# Substitutions in a minibinder against a bacterial nucleotidyltransferase

The target is a bacterial nucleotidyltransferase: MNEQLEKFLKVLKILLKKLDGIDFALLGTFNLSLQGIEIIPGDLDLLTDDEGIEKISQIFKSTVAKEKEVGYKETQFQIEGIEVHVVSNKKNSLRPQNFKKHLVWIEKEGLKIPCMSLESELSFYQQAGREKDRGKVRLIQERLQKLK

The starting minibinder: QLSMSELAEAVLSELRRRFPKHFDPKTGRPVNLSSEEGAKLFKEVAADFKPTEEEAEQLLARFLFRFYFPHQ

Co-folded model of the target and the binder:
């Protein structure tokens, strides 16, 4: 485990405490890393619902931006130099509407971490089709094949 | 008969054909086109493909997530 992973785990520990009672899940490259994919985490990304993003923004005094067409919401803030991005799960999102049914609980260094499944992450990246995510799709597919 | 991926690419191809000044010819990415304006144009073009309501919603989400929502 390298210094970057330790930094992310420290920030995640702060989040787990401060967000007690709020439903959320870990997304993105840090989630992929925790689930056994060799990838360098970029930001700390969280998925929640509309109620959760409002509560999180109140806790961290951050601004919620809303995309008008699909109702996607986001807020962002920093904890100890790590950028934290929070998005709400909205109808018409490429992510599962009921994200809690797609959780995998990862235990790491005494933390119990709610994570989106690799299958849900793969589905999102494949549907979005962003060029920057082509490597992620390949890595997730390889990881899922090994777990069979 | 088209998969959602095939339909999404067909709509995007037609969008670029109709509004070439709004897309970089090398990358195919929107230029000088806000997410709100892009969504409007995308919906207009997508309607010609006669999608179901659910298909239209999914097509729009794919377009916006691909080009305008970089943090996911």
């Amino acid at each position: 485990m390298n210094e970057q992973l330790e930094k992310f785990l420290k920030v995640l520990k702060i989040l787990l405490k401060k967000l007690d009672g709020i439903d959320f899940a870990l997304l993105g490259t840090f989630n992929l890393s925790l689930q056994g994919i060799e990838i360098i985490p970029g930001d700390l990304d969280l998925l929640t619902d509309d109620e959760g993003i409002e509560k999180i923004s109140q806790i961290f005094k951050s601004t919620v931006a809303k995309e008008k067409e699909v109702g996607y919401k986001e807020t962002q803030f920093q904890i100890e130099g790590i950028e934290v991005h929070v998005v709400s799960n909205k109808k018409n999102s490429l992510r599962p509407q009921n994200f809690k049914k797609h959780l995998v609980w990862i235990e790491k260094e005494g933390l119990k971490i709610p994570c989106m499944s690799l299958e849900s992450e793969l589905s999102f990246y494949q549907q979005a089709g962003r060029e920057k995510d082509r490597g992620k799709v390949r890595l997730i597919q390889e990881r899922l094949q090994k777990l069979k | 008969q088209l998969s959602m991926s095939e339909l999404a690419e067909a709509v995007l191809s037609e969008l670029r054909r109709r509004f070439p000044k709004h897309f970089d010819p090398k990358t195919g990415r929107p230029v000088n086109l806000s997410s709100e304006e892009g969504a409007k144009l995308f919906k207009e073009v997508a309607a010609d493909f006669k999608p179901t309501e659910e298909e239209a919603e999914q097509l729009l989400a794919r377009f916006l997530f691909r080009f305008y929502f970089p943090h996911q």

Every structure and outcome here reflects a computed prediction of the interface, not a laboratory measurement.

## Step 1: E57Y

Once E57Y is introduced, the predicted interaction with the target is essentially unaltered. Binder Glu57, on helix 3, rests against target loop residue Asn92, and tyrosine does the same. The neighbouring binder Gln58 loses its hydrogen bond to target Gln127. The ring finds no new partner, and the parent sequence keeps its glutamate.

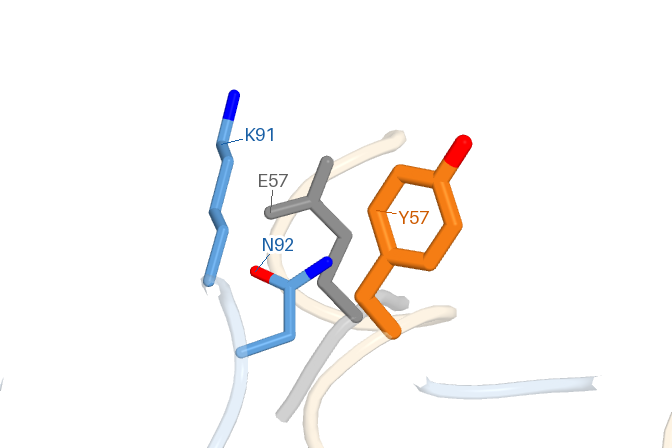
E57Y beside target Lys91 and Asn92, with the old side chain in gray, the new one in orange and target residues in blue. In every panel, a dashed line is a polar contact in that particular model; only those that persist from model to model count as bonds in the text.

## Step 2: F65I

For the F65I variant, predicted binding holds about level. Binder Phe65, on helix 3, lies against a hydrophobic patch formed by target Leu94 and Phe124. Isoleucine keeps both contacts and adds target Tyr72, while nearby contacts are both made and broken. The patch seems to accept an aliphatic group as readily as a phenyl ring, but the substitution is not carried forward.

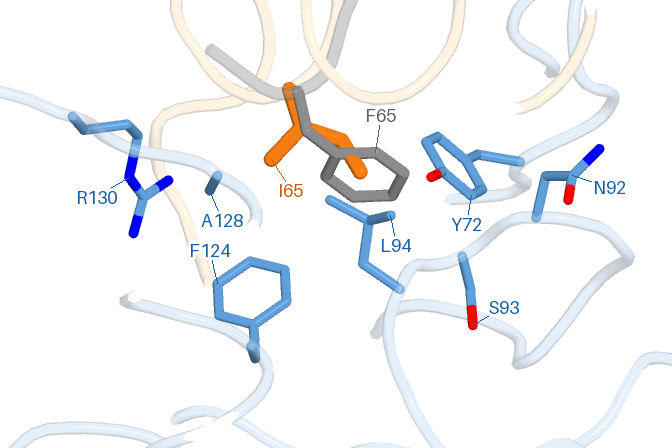
F65I among target residues including Tyr72, Leu94 and Phe124.

## Step 3: R62Q

Introduced into the parent sequence, R62Q produces a loss in predicted binding. Binder Arg62, on helix 3, spans target Leu94 and Gln127. Glutamine is shorter and uncharged and may not cover that distance, but the variant cannot be placed reliably on the target, so there are no new contacts to test the idea against. Arg62 stays.

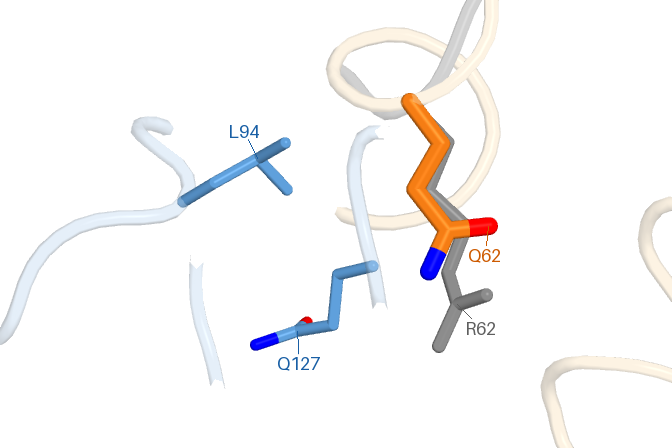
R62Q with target Leu94 and Gln127.

## Step 4: P70L

With P70L in place, the modelled interaction strengthens. Pro70, in the binder's C-terminal loop, contributes a backbone hydrogen bond to target Lys132. Leucine preserves it and also lays its side chain against target Arg130 and Lys132, whose long methylene stems plausibly offer a nonpolar surface. Farther away, binder Glu57 gains a salt bridge to target Lys91, and binder Ala61 meets target Asn92. P70L joins the parent sequence.

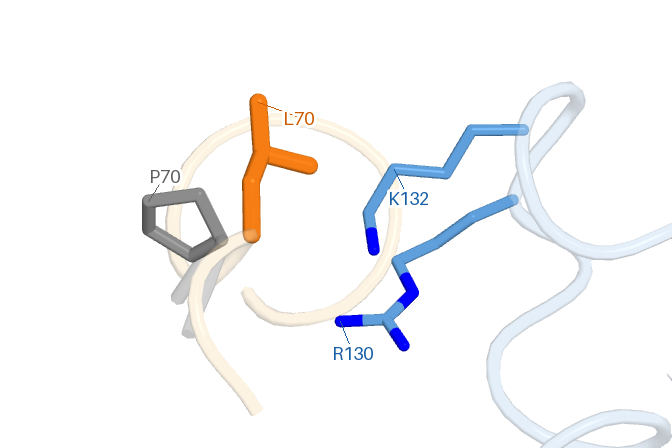
P70L alongside target Arg130 and Lys132.

## Step 5: E57Q, R66M and Q72A

For the variant combining E57Q, R66M and Q72A, predicted binding strength shrinks sharply. Binder Gln57 trades the salt bridge with target Lys91 for a hydrogen bond to Asn92. Binder Met66 touches target Gly129, as arginine does. At the binder's C-terminus, Ala72 keeps a backbone hydrogen bond to target Arg130 but gives up glutamine's hydrogen bond to target Tyr72 and its contact with Val87. The lost polar interactions are reasonable suspects, though no substitution is isolated here. None is kept.

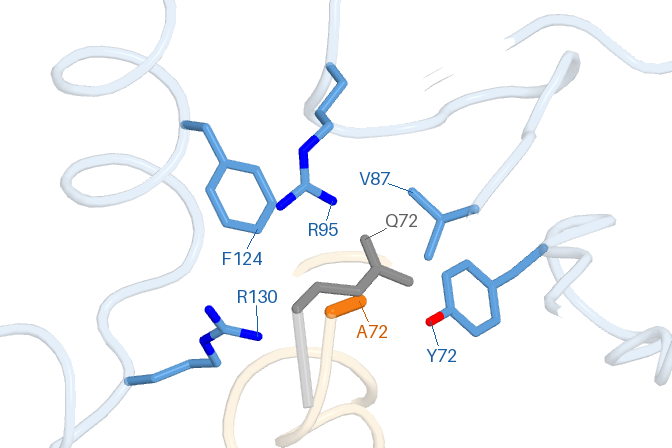
Q72A with target Tyr72, Val87, Arg95, Phe124 and Arg130.

## Step 6: R29H

Placed in the parent sequence, R29H produces no net change in computed binding. Arg29, in a binder loop, forms a salt bridge with target Glu131, and histidine replaces it with a hydrogen bond to the same residue. Binder Ala61 also slips off target Asn92. A full positive charge appears dispensable here, and the parent sequence stays as it is.

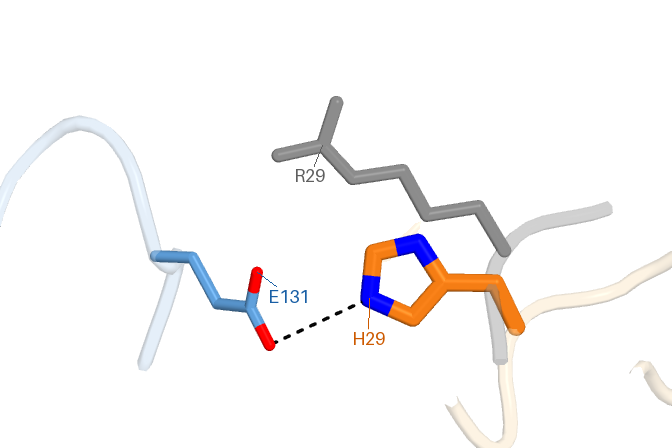
R29H next to target Glu131.

## Step 7: H71R

Once H71R is introduced, the predicted interaction strengthens. His71, in the binder's terminal loop, hydrogen-bonds to target Glu74. Arginine engages the target's strands more broadly, forming salt bridges with Asp43 and Glu83, hydrogen-bonding to Gln76 and leaning on His85. A long side chain with a dependable positive charge probably suits this acidic surface better than a short, mostly neutral imidazole. H71R is carried forward.

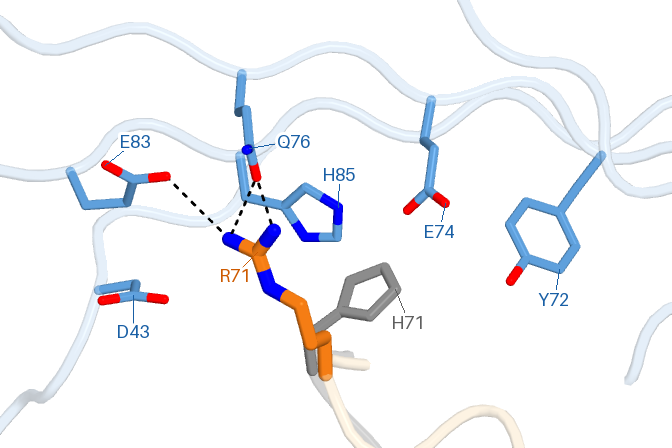
H71R among target residues including Asp43, Glu74, Gln76, Glu83 and His85.

## Step 8: A39W

For the A39W variant, the computed strength of binding falls steeply. Binder Ala39, on helix 2, sits against target Glu69. Tryptophan keeps that contact and even adds a hydrogen bond, so the contacts do not explain the loss. One possibility is that an indole is hard to accommodate where a methyl group already reaches the target. Ala39 remains.

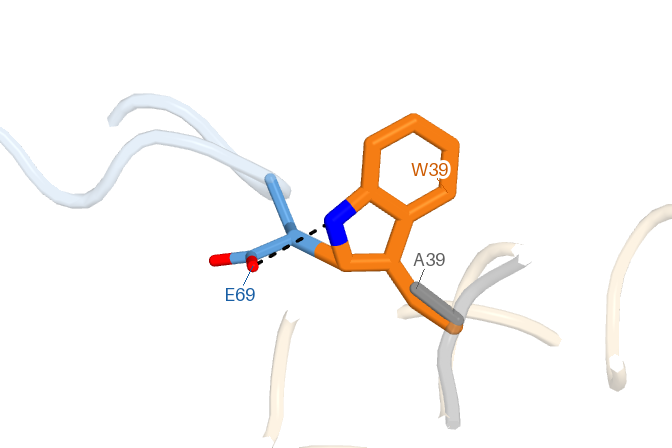
A39W beside target Glu69.

## Step 9: R62Y

Introduced into the parent sequence, R62Y produces a large loss in predicted binding. Binder Arg62 lies against target Gln127, whereas tyrosine only grazes that residue and Leu94. Binder Glu57 also loses a hydrogen bond to target Asn92, although binder Leu60 picks up target Val70. The rigid ring presumably cannot follow the surface as a flexible arginine does, and it is not adopted.

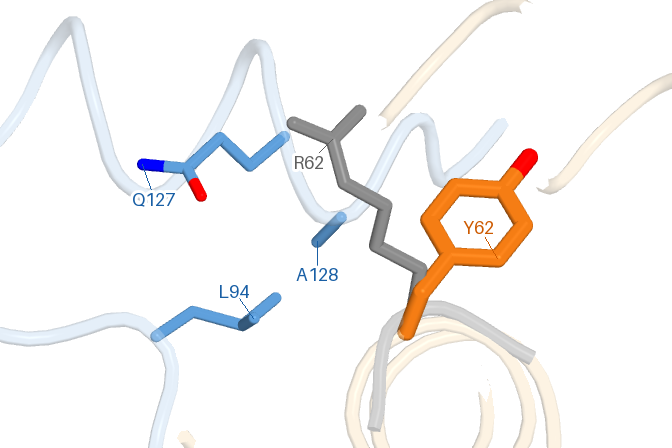
R62Y with target Leu94, Gln127 and Ala128.

## Step 10: P20A, L64F and F65W

Once P20A, L64F and F65W are introduced together, the modelled interaction strengthens. Binder loop position 20 has no lasting target contact with either side chain. On helix 3, Leu64 touches only target Glu69, while phenylalanine also covers Glu67 and Val70. Binder Trp65 retains the contacts with target Tyr72, Leu94 and Phe124 and extends to Ala128.

Around them, binder Leu60 settles onto target Glu69 and Val70, and binder Arg62 onto target Leu94. Binder Glu57 loses its hydrogen bond to target Asn92, and binder Leu70 leaves target Arg130. The larger aromatics probably fill the interface more completely, but the credit cannot be divided. All three substitutions enter the parent sequence.

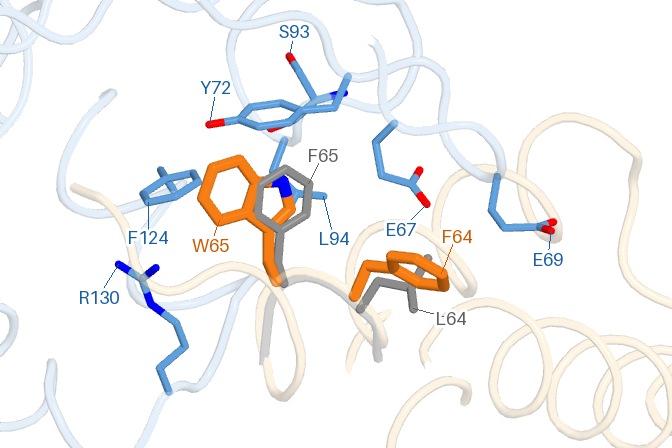
F65W and L64F with target residues including Glu67, Glu69, Tyr72, Leu94 and Phe124.

## Step 11: F69N

For the F69N variant, predicted binding strength drops greatly. Phe69, in the binder's terminal loop, nestles against target Glu67, Val70 and Tyr72 and makes a backbone hydrogen bond to Arg130. Asparagine offers only a hydrogen bond to target Tyr72. Binder Leu60 also loses its contacts, and binder Gln72 its backbone bond to target Tyr125, suggesting that the ring helps seat both helix and tail. Phe69 is retained.

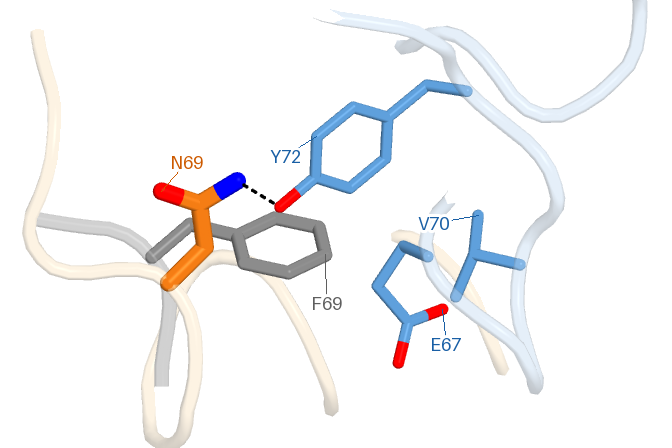
F69N with target Glu67, Val70 and Tyr72.

## Step 12: Q72G

Made in the parent sequence, Q72G produces a severe loss in computed binding. Binder Gln72 now touches target Asp45, hydrogen-bonds to Arg95 and makes backbone hydrogen bonds to Tyr125 and Lys136. Glycine is left with a backbone bond to target Arg130, and the adjacent binder Arg71 loses its salt bridge with target Glu83. Removing the side chain and freeing the backbone likely loosens the end of the chain. Gln72 stays.

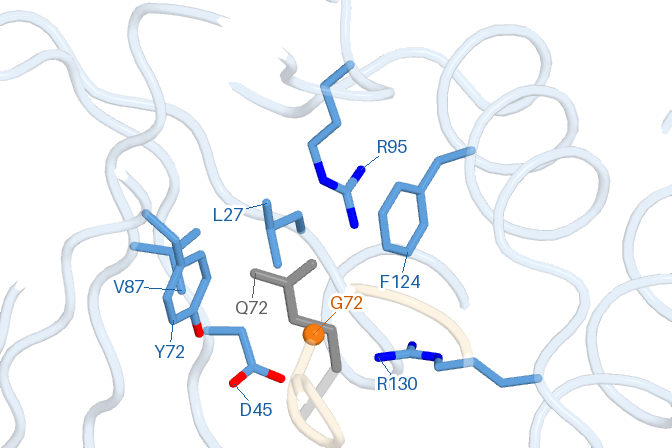
Q72G among target residues including Asp45, Arg95 and Arg130.

## Step 13: R62Q

When R62Q is introduced again, now into the updated parent sequence, the predicted interaction weakens. Binder Arg62 contacts target Leu94 and Gln127 and hydrogen-bonds to the latter, while glutamine holds only Leu94. New hydrogen bonds from binder Gln58 to target Gln127, and from binder Arg66 to the backbone of target Ala128, apparently do not compensate. This supports the idea that arginine's reach matters, and Arg62 is kept.

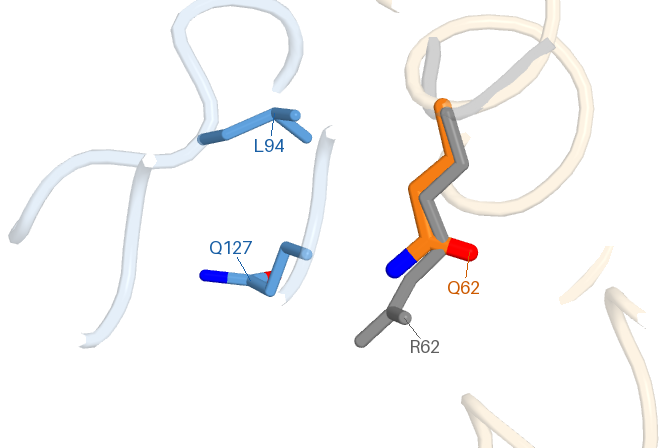
R62Q beside target Leu94 and Gln127.

## Step 14: L60R

For the L60R variant, modelled binding strength shrinks markedly. Binder Leu60, on helix 3, rests on target Glu69 and Val70. Arginine exchanges those contacts for a hydrogen bond to the Glu69 backbone, without pairing with its carboxylate. Meanwhile binder Lys43 loses its salt bridge to that glutamate, and binder Trp65 leaves target Ala128. The new charge seems to disrupt an existing arrangement at the cost of nonpolar contact, so Leu60 remains.

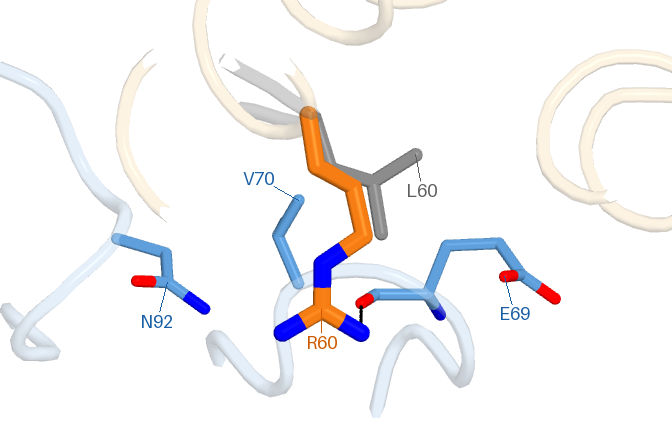
L60R with target Glu69, Val70 and Asn92.

## Step 15: R62Q, R71M and Q72D

Introduced together into the parent sequence, R62Q, R71M and Q72D produce a large loss in predicted binding. The complex is too uncertain to read contacts from. R62Q is already unfavorable alone, methionine cannot reproduce the salt bridges from binder Arg71 to target Asp43 and Glu83, and aspartate would bring negative charge toward target Asp45. Each could contribute, and none is carried forward.

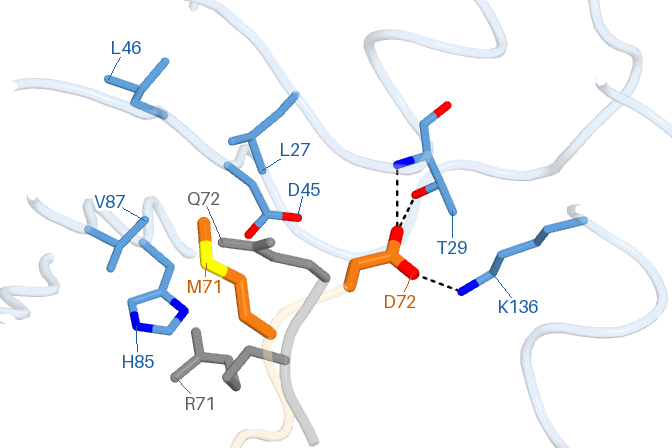
Q72D and R71M with target residues including Asp45, His85, Val87 and Lys136.

## Step 16: A39I

Once A39I is introduced, the computed interaction weakens. Isoleucine touches target Glu69 just as alanine does, but binder Leu60 and Phe64 both lose that residue. Binder Phe64 gains target Tyr72, and binder Trp65 exchanges target Ala128 for Ser93. Taken with A39W, this suggests that added bulk on helix 2 disturbs the fit around the target loop. The parent sequence keeps Ala39.

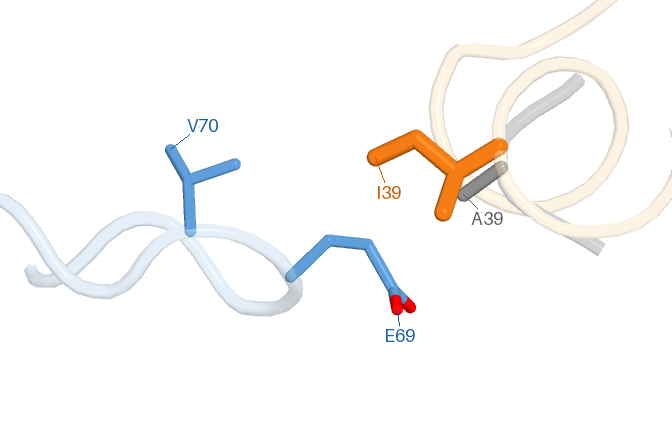
A39I next to target Glu69 and Val70.

## Step 17: Q72W

For the Q72W variant, the expected strength of binding falls sharply. Tryptophan abandons glutamine's partners on the target, Asp45, Arg95, Tyr125 and Lys136. It instead hydrogen-bonds to target Glu74, lies against His85 and Val87, and makes a backbone bond to Arg130. Binder Arg71 loses its own backbone bond to that arginine, and binder Glu57 trades its salt bridge with target Lys91 for a hydrogen bond to Asn92. The new contacts appear a poor replacement for the polar network, and Gln72 is retained.

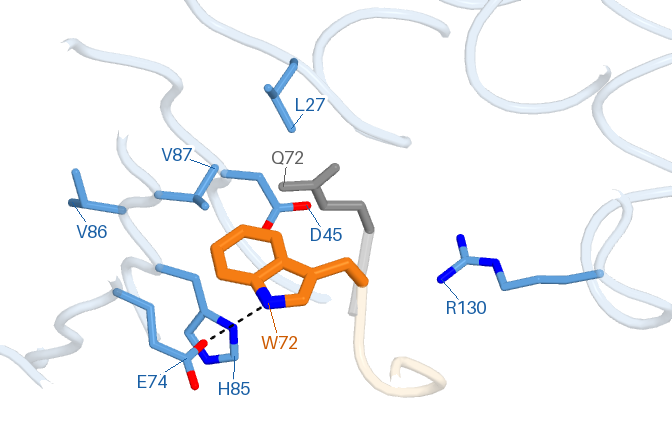
Q72W among target residues including Asp45, Glu74, His85, Val87 and Arg130.

## Step 18: E36R, L60Y and R62I

Added to the parent sequence, E36R, L60Y and R62I produce a loss in predicted binding. Binder Glu36, on helix 2, only brushes target Lys68 and Glu69, whereas arginine forms a salt bridge with Glu69. Binder Tyr60 keeps leucine's contacts and hydrogen-bonds to the same glutamate. However, binder Ala39 and Lys43 lose their interactions with it, as though the new partners displace the old. Binder Ile62 holds target Leu94 but loses Gln127, as glutamine does there. The effects cannot be separated, and the set is not kept.

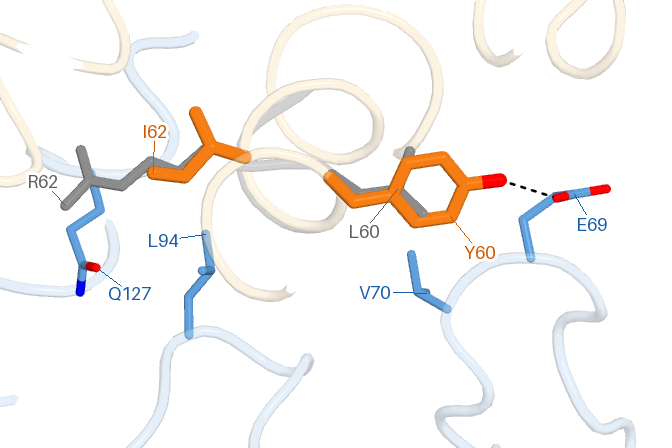
R62I and L60Y with target Glu69, Val70, Leu94 and Gln127.

## What the target wants from a binder

The best design carries P20A, L64F, F65W, P70L and H71R. It is predicted to bind far better than the starting design, with a confidently modelled interface.

Its sequence: QLSMSELAEAVLSELRRRFAKHFDPKTGRPVNLSSEEGAKLFKEVAADFKPTEEEAEQLLARFFWRFYFLRQ

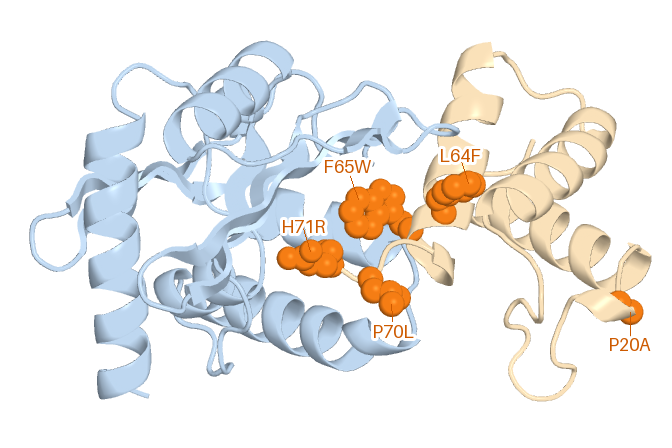
The final complex, with the target in pale blue, the binder in pale orange and the side chains that differ from the start as orange spheres.

The predictions favor a hydrophobic centre built from the binder's helix 3 and the loop after it. Binder Leu60, Phe64 and Phe69 cover the target segment from Glu67 to Tyr72, while binder Trp65 meets the patch around target Leu94 and Phe124. Position 65 tolerates different hydrophobic shapes, and the advantage of Phe64 and Trp65 is seen only jointly, alongside P20A. Binder position 62 does best as arginine, spanning target Leu94 and Gln127.

In the binder's tail, they favor leucine over proline at 70, arginine at 71 to pair with target Asp43 and Glu83, and glutamine at 72 to hydrogen-bond with target Arg95. On helix 2 they favor a small residue at 39, with Lys43 paired to target Glu69. Binder positions 29 and 57 tolerate the single substitutions tried.

The changes to avoid in the binder are bulk at 39, arginine at 60, a small polar residue at 69, glycine or tryptophan at 72, and replacement of Arg62. Additional partners for target Glu69 also deserve caution, since variants that add a hydrogen bond or salt bridge there are consistently predicted to bind less well.